# Design review: a nanobody against Centrin 4

Centrin 4 belongs to the centrins, a family of small EF-hand proteins. The binder reviewed here is a 118-residue nanobody.

Target sequence: MASSHRTTLDQWKKKAAKVELNDTQKQEIKEAFDLFDIDGSGTIDLKELKIAMRALGFEPKKEEVKQLITEIDKEGTGTICFEDFFAIMSIKMEMLDEADRDGDGEINEEEFLKMMRKTSLY

Starting nanobody: EVQLVESGGGLVQPGGSLTLSCAASGSDFGFLISAWYRQAPGKKRELVAGITRNGYTVYADSVKGRFTISRDNAKNSVYLQMNSLRAEDTAVYYCAVALEPYGDDRHWGQGTLVTVSS

The predicted pose of the binder on its target:
Amino acid sequence: MASSHRTTLDQWKKKAAKVELNDTQKQEIKEAFDLFDIDGSGTIDLKELKIAMRALGFEPKKEEVKQLITEIDKEGTGTICFEDFFAIMSIKMEMLDEADRDGDGEINEEEFLKMMRKTSLY
Amino acid sequence: EVQLVESGGGLVQPGGSLTLSCAASGSDFGFLISAWYRQAPGKKRELVAGITRNGYTVYADSVKGRFTISRDNAKNSVYLQMNSLRAEDTAVYYCAVALEPYGDDRHWGQGTLVTVSS
């Protein structure tokens, strides 16, 4: 299978580094992750990803979660670390903020992933 | 020092209901995160239900539609209404809360046993 560098987690982290979240938003992401990180290991089971996203008020569809897991779990560990979770949620939060400013509110899962690829190319 | 006291556990038949309560004492403030976890024999502790600081509720898939978490900040209390109980719900149930925004420590109760047996 060809490399997935264009949709890789590294590209998502670079995009997330440019996102400006306020302290409340950063805390919300940490709190959602901590619900599942019972032992404080800094990782959570990917089976919990959909539920963790709901803790942030998102309602991801099965296909979005499946695509995210595919890109996160290239090594087959079945887990996601906080840094990766934070990056992905940061991007989703910024997209919702942009949708609110435009008054559209119609950004969906496919647009989310497509937008992440486009931003990483600039 | 924060103390959490769970109550409401017991023996119940399949299809029955229980309400678990968790009262916090020694705290001056409301909760930032409140959650119920459970641990069945031979299994790891798992999240059952949680309330985020923004009031969103989350549920494990295994209890969705049957359990309801709620919080009364004025009483420093968290509740878990458990309906349509099944044998696989048998576990020790733990209340956990986080009182500080940036603290690593969660405060845990000692647990209350729920046994679902025919």

The site is mostly helical. It has an acidic stretch (Glu28, Glu31, Asp34, Asp37), hydrophobic side chains beside it (Leu35, Phe36, Ile38), and a second segment running from Ile51 to Gly57. Numbering is sequential along each chain and follows no antibody scheme.

All structures and binding outcomes here are computed predictions, not measurements. Each mutant is built on, and compared with, the best design so far, called the working design.

## CDR2 and its neighboring loops

If you change tyrosine 56 to lysine, alanine 98 to leucine and tyrosine 102 to asparagine in the starting nanobody, predicted binding goes up. Lys56 rests on target Ala55, whereas the tyrosine lay against Leu56 and Gly57. In CDR3, Leu98 reaches target Asp34, where alanine had no steady contact, and position 102 stays free. Binder Thr52 and Val58 lose their packing on target Ala55 and Arg54, respectively. Leucine's longer reach may help, but no substitution is tested alone. All three carry forward.

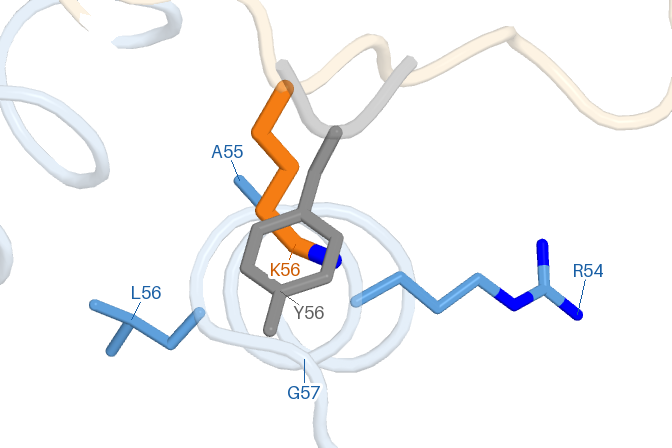
Tyrosine 56 to lysine beside target Arg54 to Gly57, with the old side chain gray, the new one orange and target residues blue. Throughout, dashed lines are the polar contacts of just the one model drawn; the text follows the consensus of the predictions, so the two can differ.

For the mutant carrying isoleucine 33 to tyrosine, arginine 53 to isoleucine and asparagine 54 to aspartate, predicted association is strongly disfavored. In the working design, Ile33 of CDR1 lies against target Glu31 and Leu35, while the two CDR2 residues graze Glu31 and Glu28. The mutant cannot be placed reliably. A hydrophobic side chain and a new negative charge may both be poor neighbors for these glutamates.

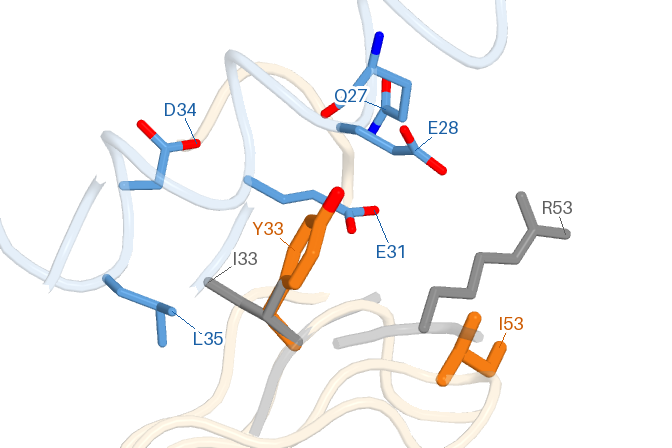
Isoleucine 33 to tyrosine and arginine 53 to isoleucine, overlaid on the working pose near target Glu31 and Leu35.

## CDR3 and the backbone around target Asp34

With valine 58 to leucine, tyrosine 59 to glycine and arginine 106 to tyrosine, modelled affinity is greatly diminished. Binder Val58 normally sits on target Ile51 and Ala55, Tyr59 brushes the same helix, and Arg106 hydrogen-bonds to the backbone of target Asp34. No dependable complex emerges. Tyrosine may fail to replace arginine's bond, and glycine may loosen the CDR2 strand.

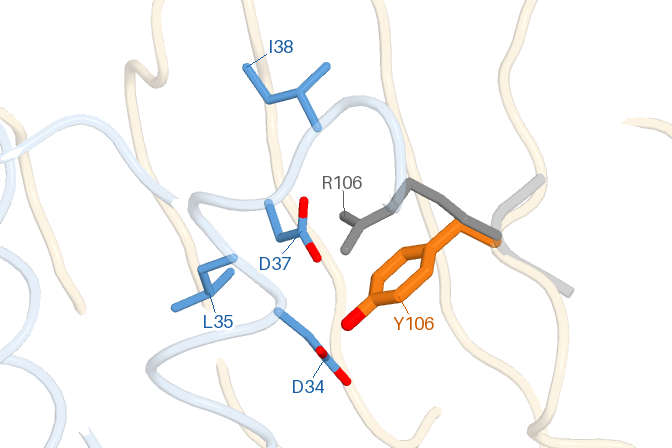
Arginine 106 to tyrosine, overlaid on the working pose near target Asp34, Asp37 and Ile38.

Predicted affinity after leucine 98 to aspartate, proline 101 to asparagine and arginine 106 to leucine is sharply reduced. Binder Pro101 has no steady contact to lose. The mutant's placement is uncertain, but Asp98 would put a negative charge beside target Asp34, and the Leu106 side chain cannot donate a hydrogen bond.

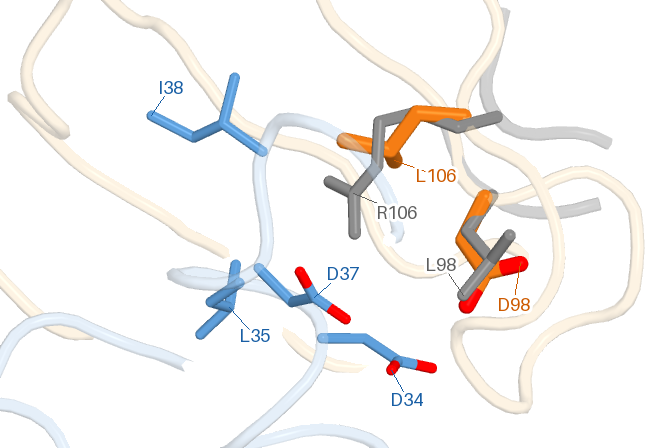
Arginine 106 to leucine and leucine 98 to aspartate, overlaid on the working pose near target Asp34 and Asp37.

If you change tyrosine 59 to valine, asparagine 102 to glutamate and arginine 106 to isoleucine, computed binding drops steeply. Of the original residues, only Arg106 makes a firm contact, with the backbone of target Asp34. Without a trustworthy pose, the loss of that bond and the added negative charge are only plausible causes.

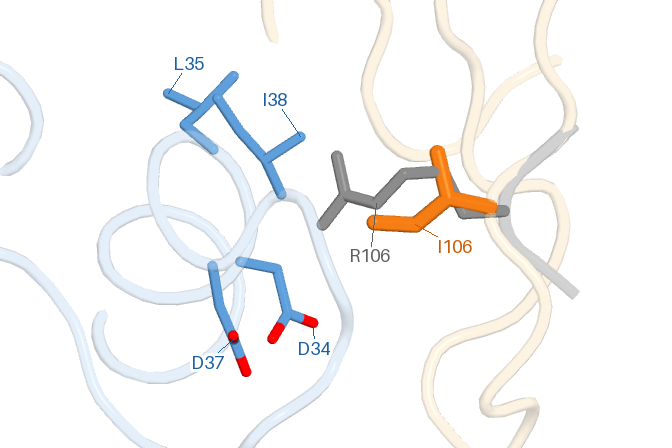
Arginine 106 to isoleucine, overlaid on the working pose near target Asp34, Asp37 and Ile38.

## The flanks at target Ala55 and Asp37

For the mutant carrying phenylalanine 29 to serine and lysine 56 to arginine, predicted association is favored over the working design. Arg56 keeps the contact with target Ala55, adds a hydrogen bond to its backbone and reaches Gly57. Binder Val58 regains target Arg54, although Ile33 slips off target Leu35 and framework Glu46 nears the like-charged target Glu48. Position 29 has no steady contact either way, so arginine's broad hydrogen-bonding head is the likelier explanation. Both substitutions carry forward.

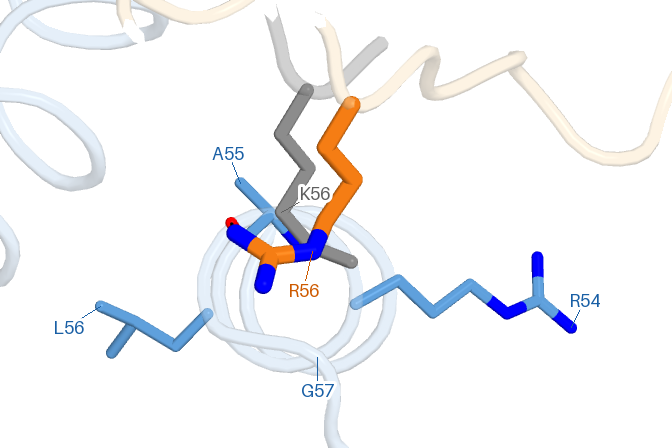
Lysine 56 to arginine beside target Ala55, Leu56 and Gly57.

With asparagine 54 to aspartate, glycine 103 to aspartate and arginine 106 to glutamate, expected affinity is much diminished. In the working design, Asn54 hydrogen-bonds to target Glu28, Gly103 has no steady partner, and Arg106 bonds to the target backbone at Asp34, Asp37 and Ile38. The mutant finds no convincing pose, perhaps because the acidic site repels its new carboxylates.

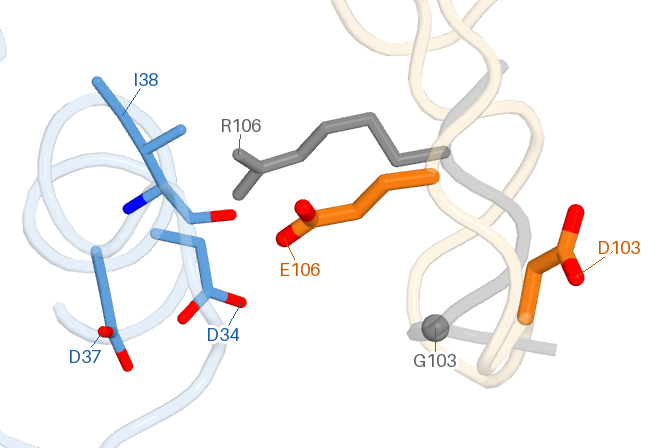
Arginine 106 to glutamate and glycine 103 to aspartate, overlaid on the working pose near target Asp34, Asp37 and Ile38.

Modelled affinity after arginine 53 to lysine, valine 58 to threonine and glutamate 100 to asparagine is heavily reduced. Binder Arg53 had a salt bridge to target Glu31, Val58 lay on target Arg54 and Ala55, and Glu100 had no lasting contact. Threonine's hydroxyl may suit that packing poorly, but the pose is unresolved and the contacts do not explain so large a loss.

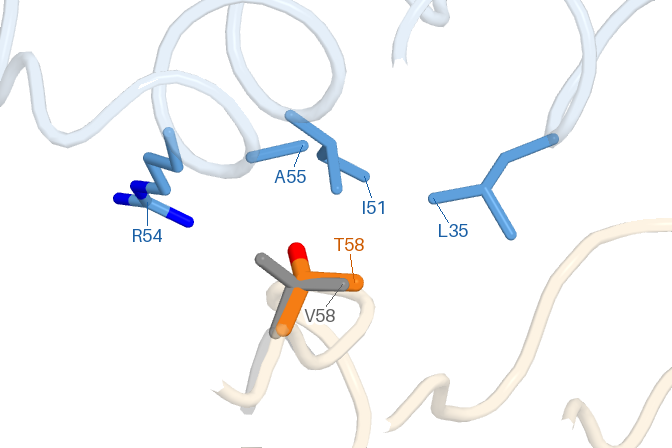
Valine 58 to threonine, overlaid on the working pose near target Ile51, Arg54 and Ala55.

## CDR1 and CDR2 along the acidic helix

If you change serine 29 back to phenylalanine, threonine 52 to asparagine and arginine 53 to serine, predicted binding rises. Where Thr52 only grazed target Ala55, Asn52 hydrogen-bonds to target Glu28 and lies against Glu31. Ser53 replaces the Glu31 salt bridge with hydrogen bonds from its backbone and side chain, while position 29 stays out of contact.

Nearby, binder Arg56 trades its bond to target Ala55 for a salt bridge with Glu28, and Ile33 gains target Asp34 and Leu35. Framework Tyr37 loses its packing on Leu35, and the like-charge pairing at binder Glu46 disappears. Short polar side chains may let CDR2 fit the helix more closely. All three substitutions carry forward.

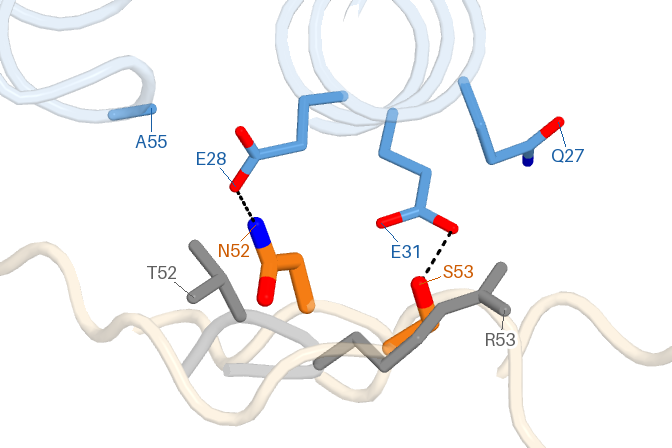
Arginine 53 to serine and threonine 52 to asparagine beside target Glu28, Glu31 and Ala55.

For the mutant carrying leucine 32 to threonine, serine 53 to alanine and leucine 98 to aspartate, computed association is strongly disfavored. Binder Leu32 only skims target Gln27 and Glu31. No reliable structure results, but alanine lacks the hydroxyl that bonds to Glu31, and Asp98 could repel target Asp34.

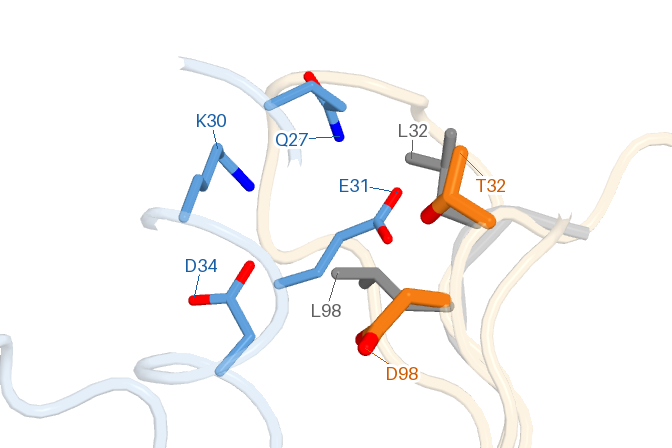
Leucine 98 to aspartate and leucine 32 to threonine, overlaid on the working pose near target Gln27, Glu31 and Asp34.

With glycine 30 to isoleucine, isoleucine 33 to tyrosine and leucine 98 to aspartate, predicted affinity is greatly diminished. The nanobody adopts a different pose. Its residue 33 leaves target Glu31 and Asp34 for Ile51 and Ala55, keeping Leu35, and residue 30 remains free. Asp98 leaves target Asp34 to touch Ile51 and form a salt bridge with Arg54. A new salt bridge need not be a gain when the interface rearranges around it.

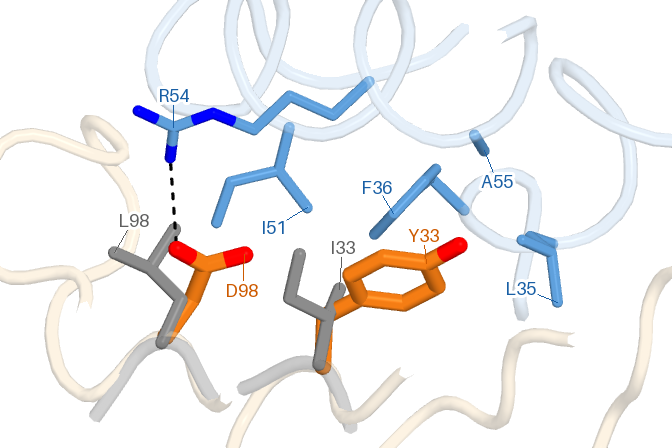
Isoleucine 33 to tyrosine and leucine 98 to aspartate near target Leu35, Ile51 and Arg54, with the working design overlaid on the mutant's pose.

Expected affinity after leucine 32 to arginine, alanine 35 to leucine and asparagine 54 to aspartate is far lower. The original residues make only light contact: Leu32 with target Gln27 and Glu31, Ala35 with target Leu35, and Asn54 with target Thr24 and Glu28. The mutant's position is uncertain, though crowding at binder position 35 or repulsion from Glu28 could contribute.

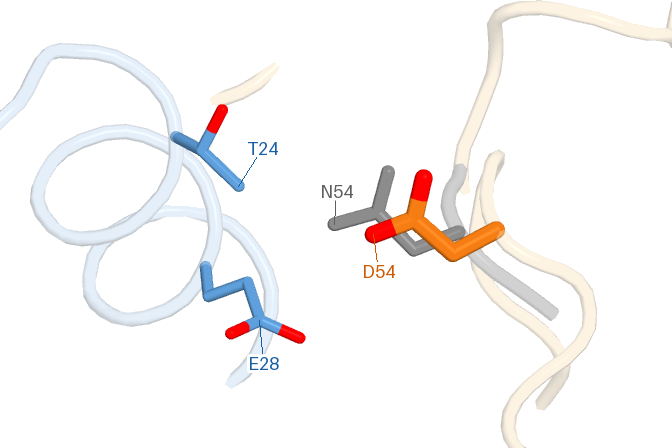
Asparagine 54 to aspartate, overlaid on the working pose near target Thr24 and Glu28.

## The polar contacts from target Glu28 to Asp37

If you change asparagine 52 to threonine, serine 53 to arginine and arginine 106 to leucine, modelled binding falls sharply. The substitutions remove side chains that bond to target Glu28, Glu31 and the backbone of Asp34 and Asp37, and no credible pose remains. Earlier working designs dock with Thr52 and Arg53, which suggests that losing Arg106 matters here.

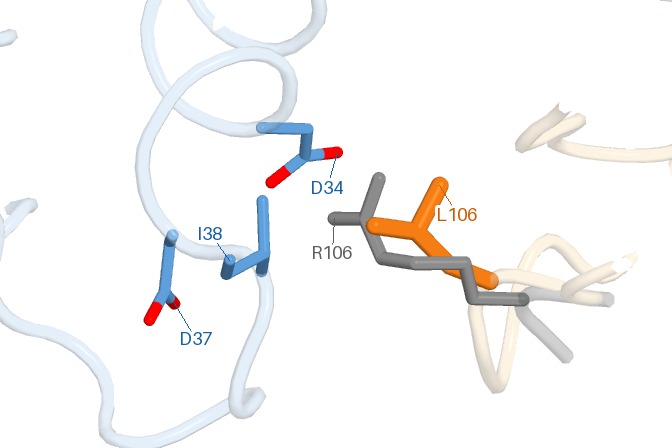
Arginine 106 to leucine, overlaid on the working pose near target Asp34, Asp37 and Ile38.

For the mutant carrying asparagine 52 to valine, asparagine 54 to serine and arginine 106 to leucine, predicted association is heavily disfavored. Binder Asn54 only brushes target Thr24 and Glu28. The complex is poorly defined, probably because aliphatic side chains at 52 and 106 cannot keep the hydrogen bonds to Glu28 and the target backbone.

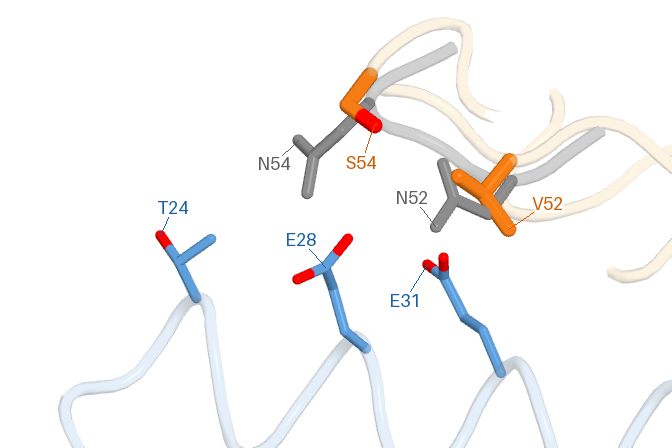
Asparagine 52 to valine and asparagine 54 to serine, overlaid on the working pose near target Thr24, Glu28 and Glu31.

With isoleucine 33 to tyrosine and asparagine 52 to threonine, computed affinity is much diminished. Tyr33 meets the same target residues as isoleucine, while Thr52 loses the bond to target Glu28 and merely grazes Glu31 and Leu35. Binder Leu47 gains target Leu35, and Val58 loses target Arg54. The missing bond, the bulkier ring or both may be responsible.

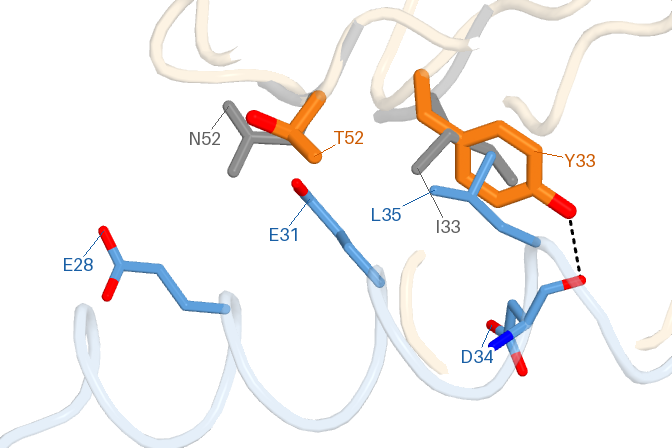
Isoleucine 33 to tyrosine and asparagine 52 to threonine beside target Glu28, Glu31, Asp34 and Leu35.

Predicted affinity after serine 53 to histidine, arginine 56 to proline and arginine 106 to lysine is sharply reduced. The original side chains bond to target Glu31, Glu28 and the backbone of Asp34 and Asp37, respectively. The mutant has no settled pose. Histidine may be too large, proline cannot form the salt bridge, and lysine keeps arginine's charge without its geometry.

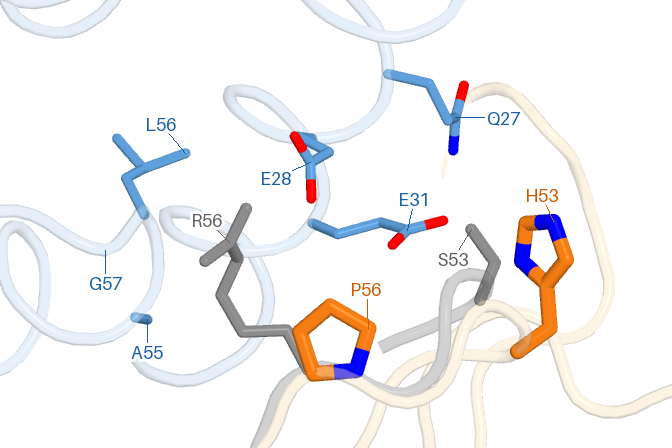
Arginine 56 to proline and serine 53 to histidine, overlaid on the working pose near target Glu28, Glu31 and Leu56.

If you change isoleucine 33 to leucine, asparagine 52 to lysine and arginine 56 to tryptophan, expected binding drops steeply. The new contacts cannot be read with confidence. Leucine may disturb the fit against target Glu31, Asp34 and Leu35, while the other substitutions replace the side chains that bond to Glu28.

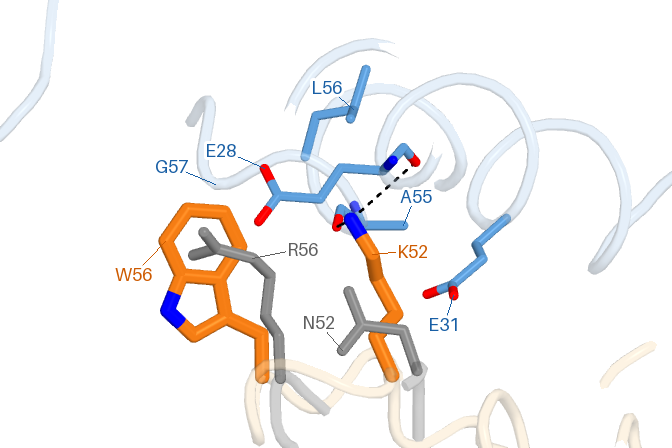
Arginine 56 to tryptophan and asparagine 52 to lysine, with target Glu28, Glu31, Leu56 and Gly57.

For the mutant carrying serine 53 to tyrosine and glycine 103 to aspartate, modelled association is strongly disfavored. Binder Ser53 had bonded to target Glu31, and Gly103 lightly touched target Lys30. With no secure pose, one can only infer that a rigid ring fits poorly in serine's place, or that aspartate alters the shape or charge of CDR3 unfavorably.

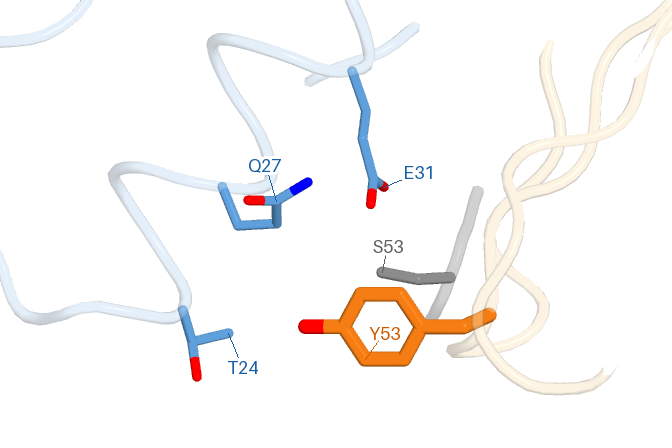
Serine 53 to tyrosine, overlaid on the working pose near target Thr24, Gln27 and Glu31.

## The whole interface

The best design of the series differs from the start by threonine 52 to asparagine, arginine 53 to serine, tyrosine 56 to arginine, alanine 98 to leucine and tyrosine 102 to asparagine. Its predicted binding is far better than the start's, and its interface is modelled with confidence.

Final nanobody: EVQLVESGGGLVQPGGSLTLSCAASGSDFGFLISAWYRQAPGKKRELVAGINSNGRTVYADSVKGRFTISRDNAKNSVYLQMNSLRAEDTAVYYCAVLLEPNGDDRHWGQGTLVTVSS

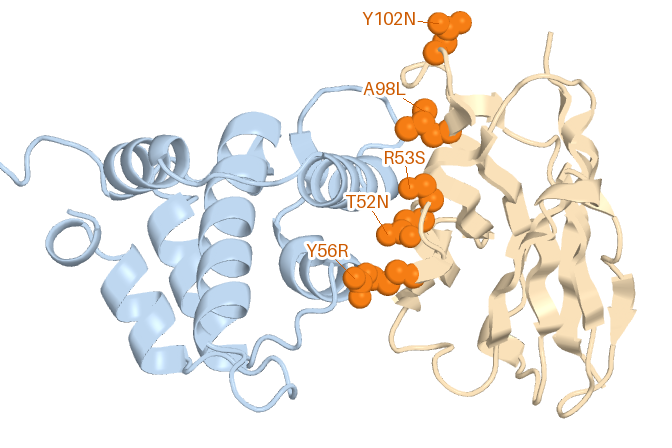
The final complex, with the target pale blue, the binder pale orange and side chains that differ from the start as orange spheres.

The predictions favor a binder that meets this acidic site with hydrogen-bond donors and well-placed positive charge. Short polar Asn52 and Ser53 engage target Glu28 and Glu31, Arg56 pairs with Glu28, and Arg106 bonds to the target backbone at Asp34 and Asp37.

They also favor aliphatic packing, with binder Ile33 on target Glu31, Asp34 and Leu35, Val58 on target Arg54 and Ala55, and Leu98 on target Asp34. The framework takes part too. Its Tyr37, Arg45 and Trp108 surround target Ile38, Tyr37 bonds to the backbone of target Leu35, Leu47 covers target Phe36, and Asp61 pairs with target Arg54.

Every mutant that replaces Arg106, puts tyrosine at 33, or places aspartate at 54, 98 or 103 is predicted to bind far worse. Each of those substitutions comes with others, so their individual costs are inferred. On balance, the predictions favor keeping Arg106, avoiding rings at binder positions 33 and 53, and adding no negative charge opposite the acidic helix.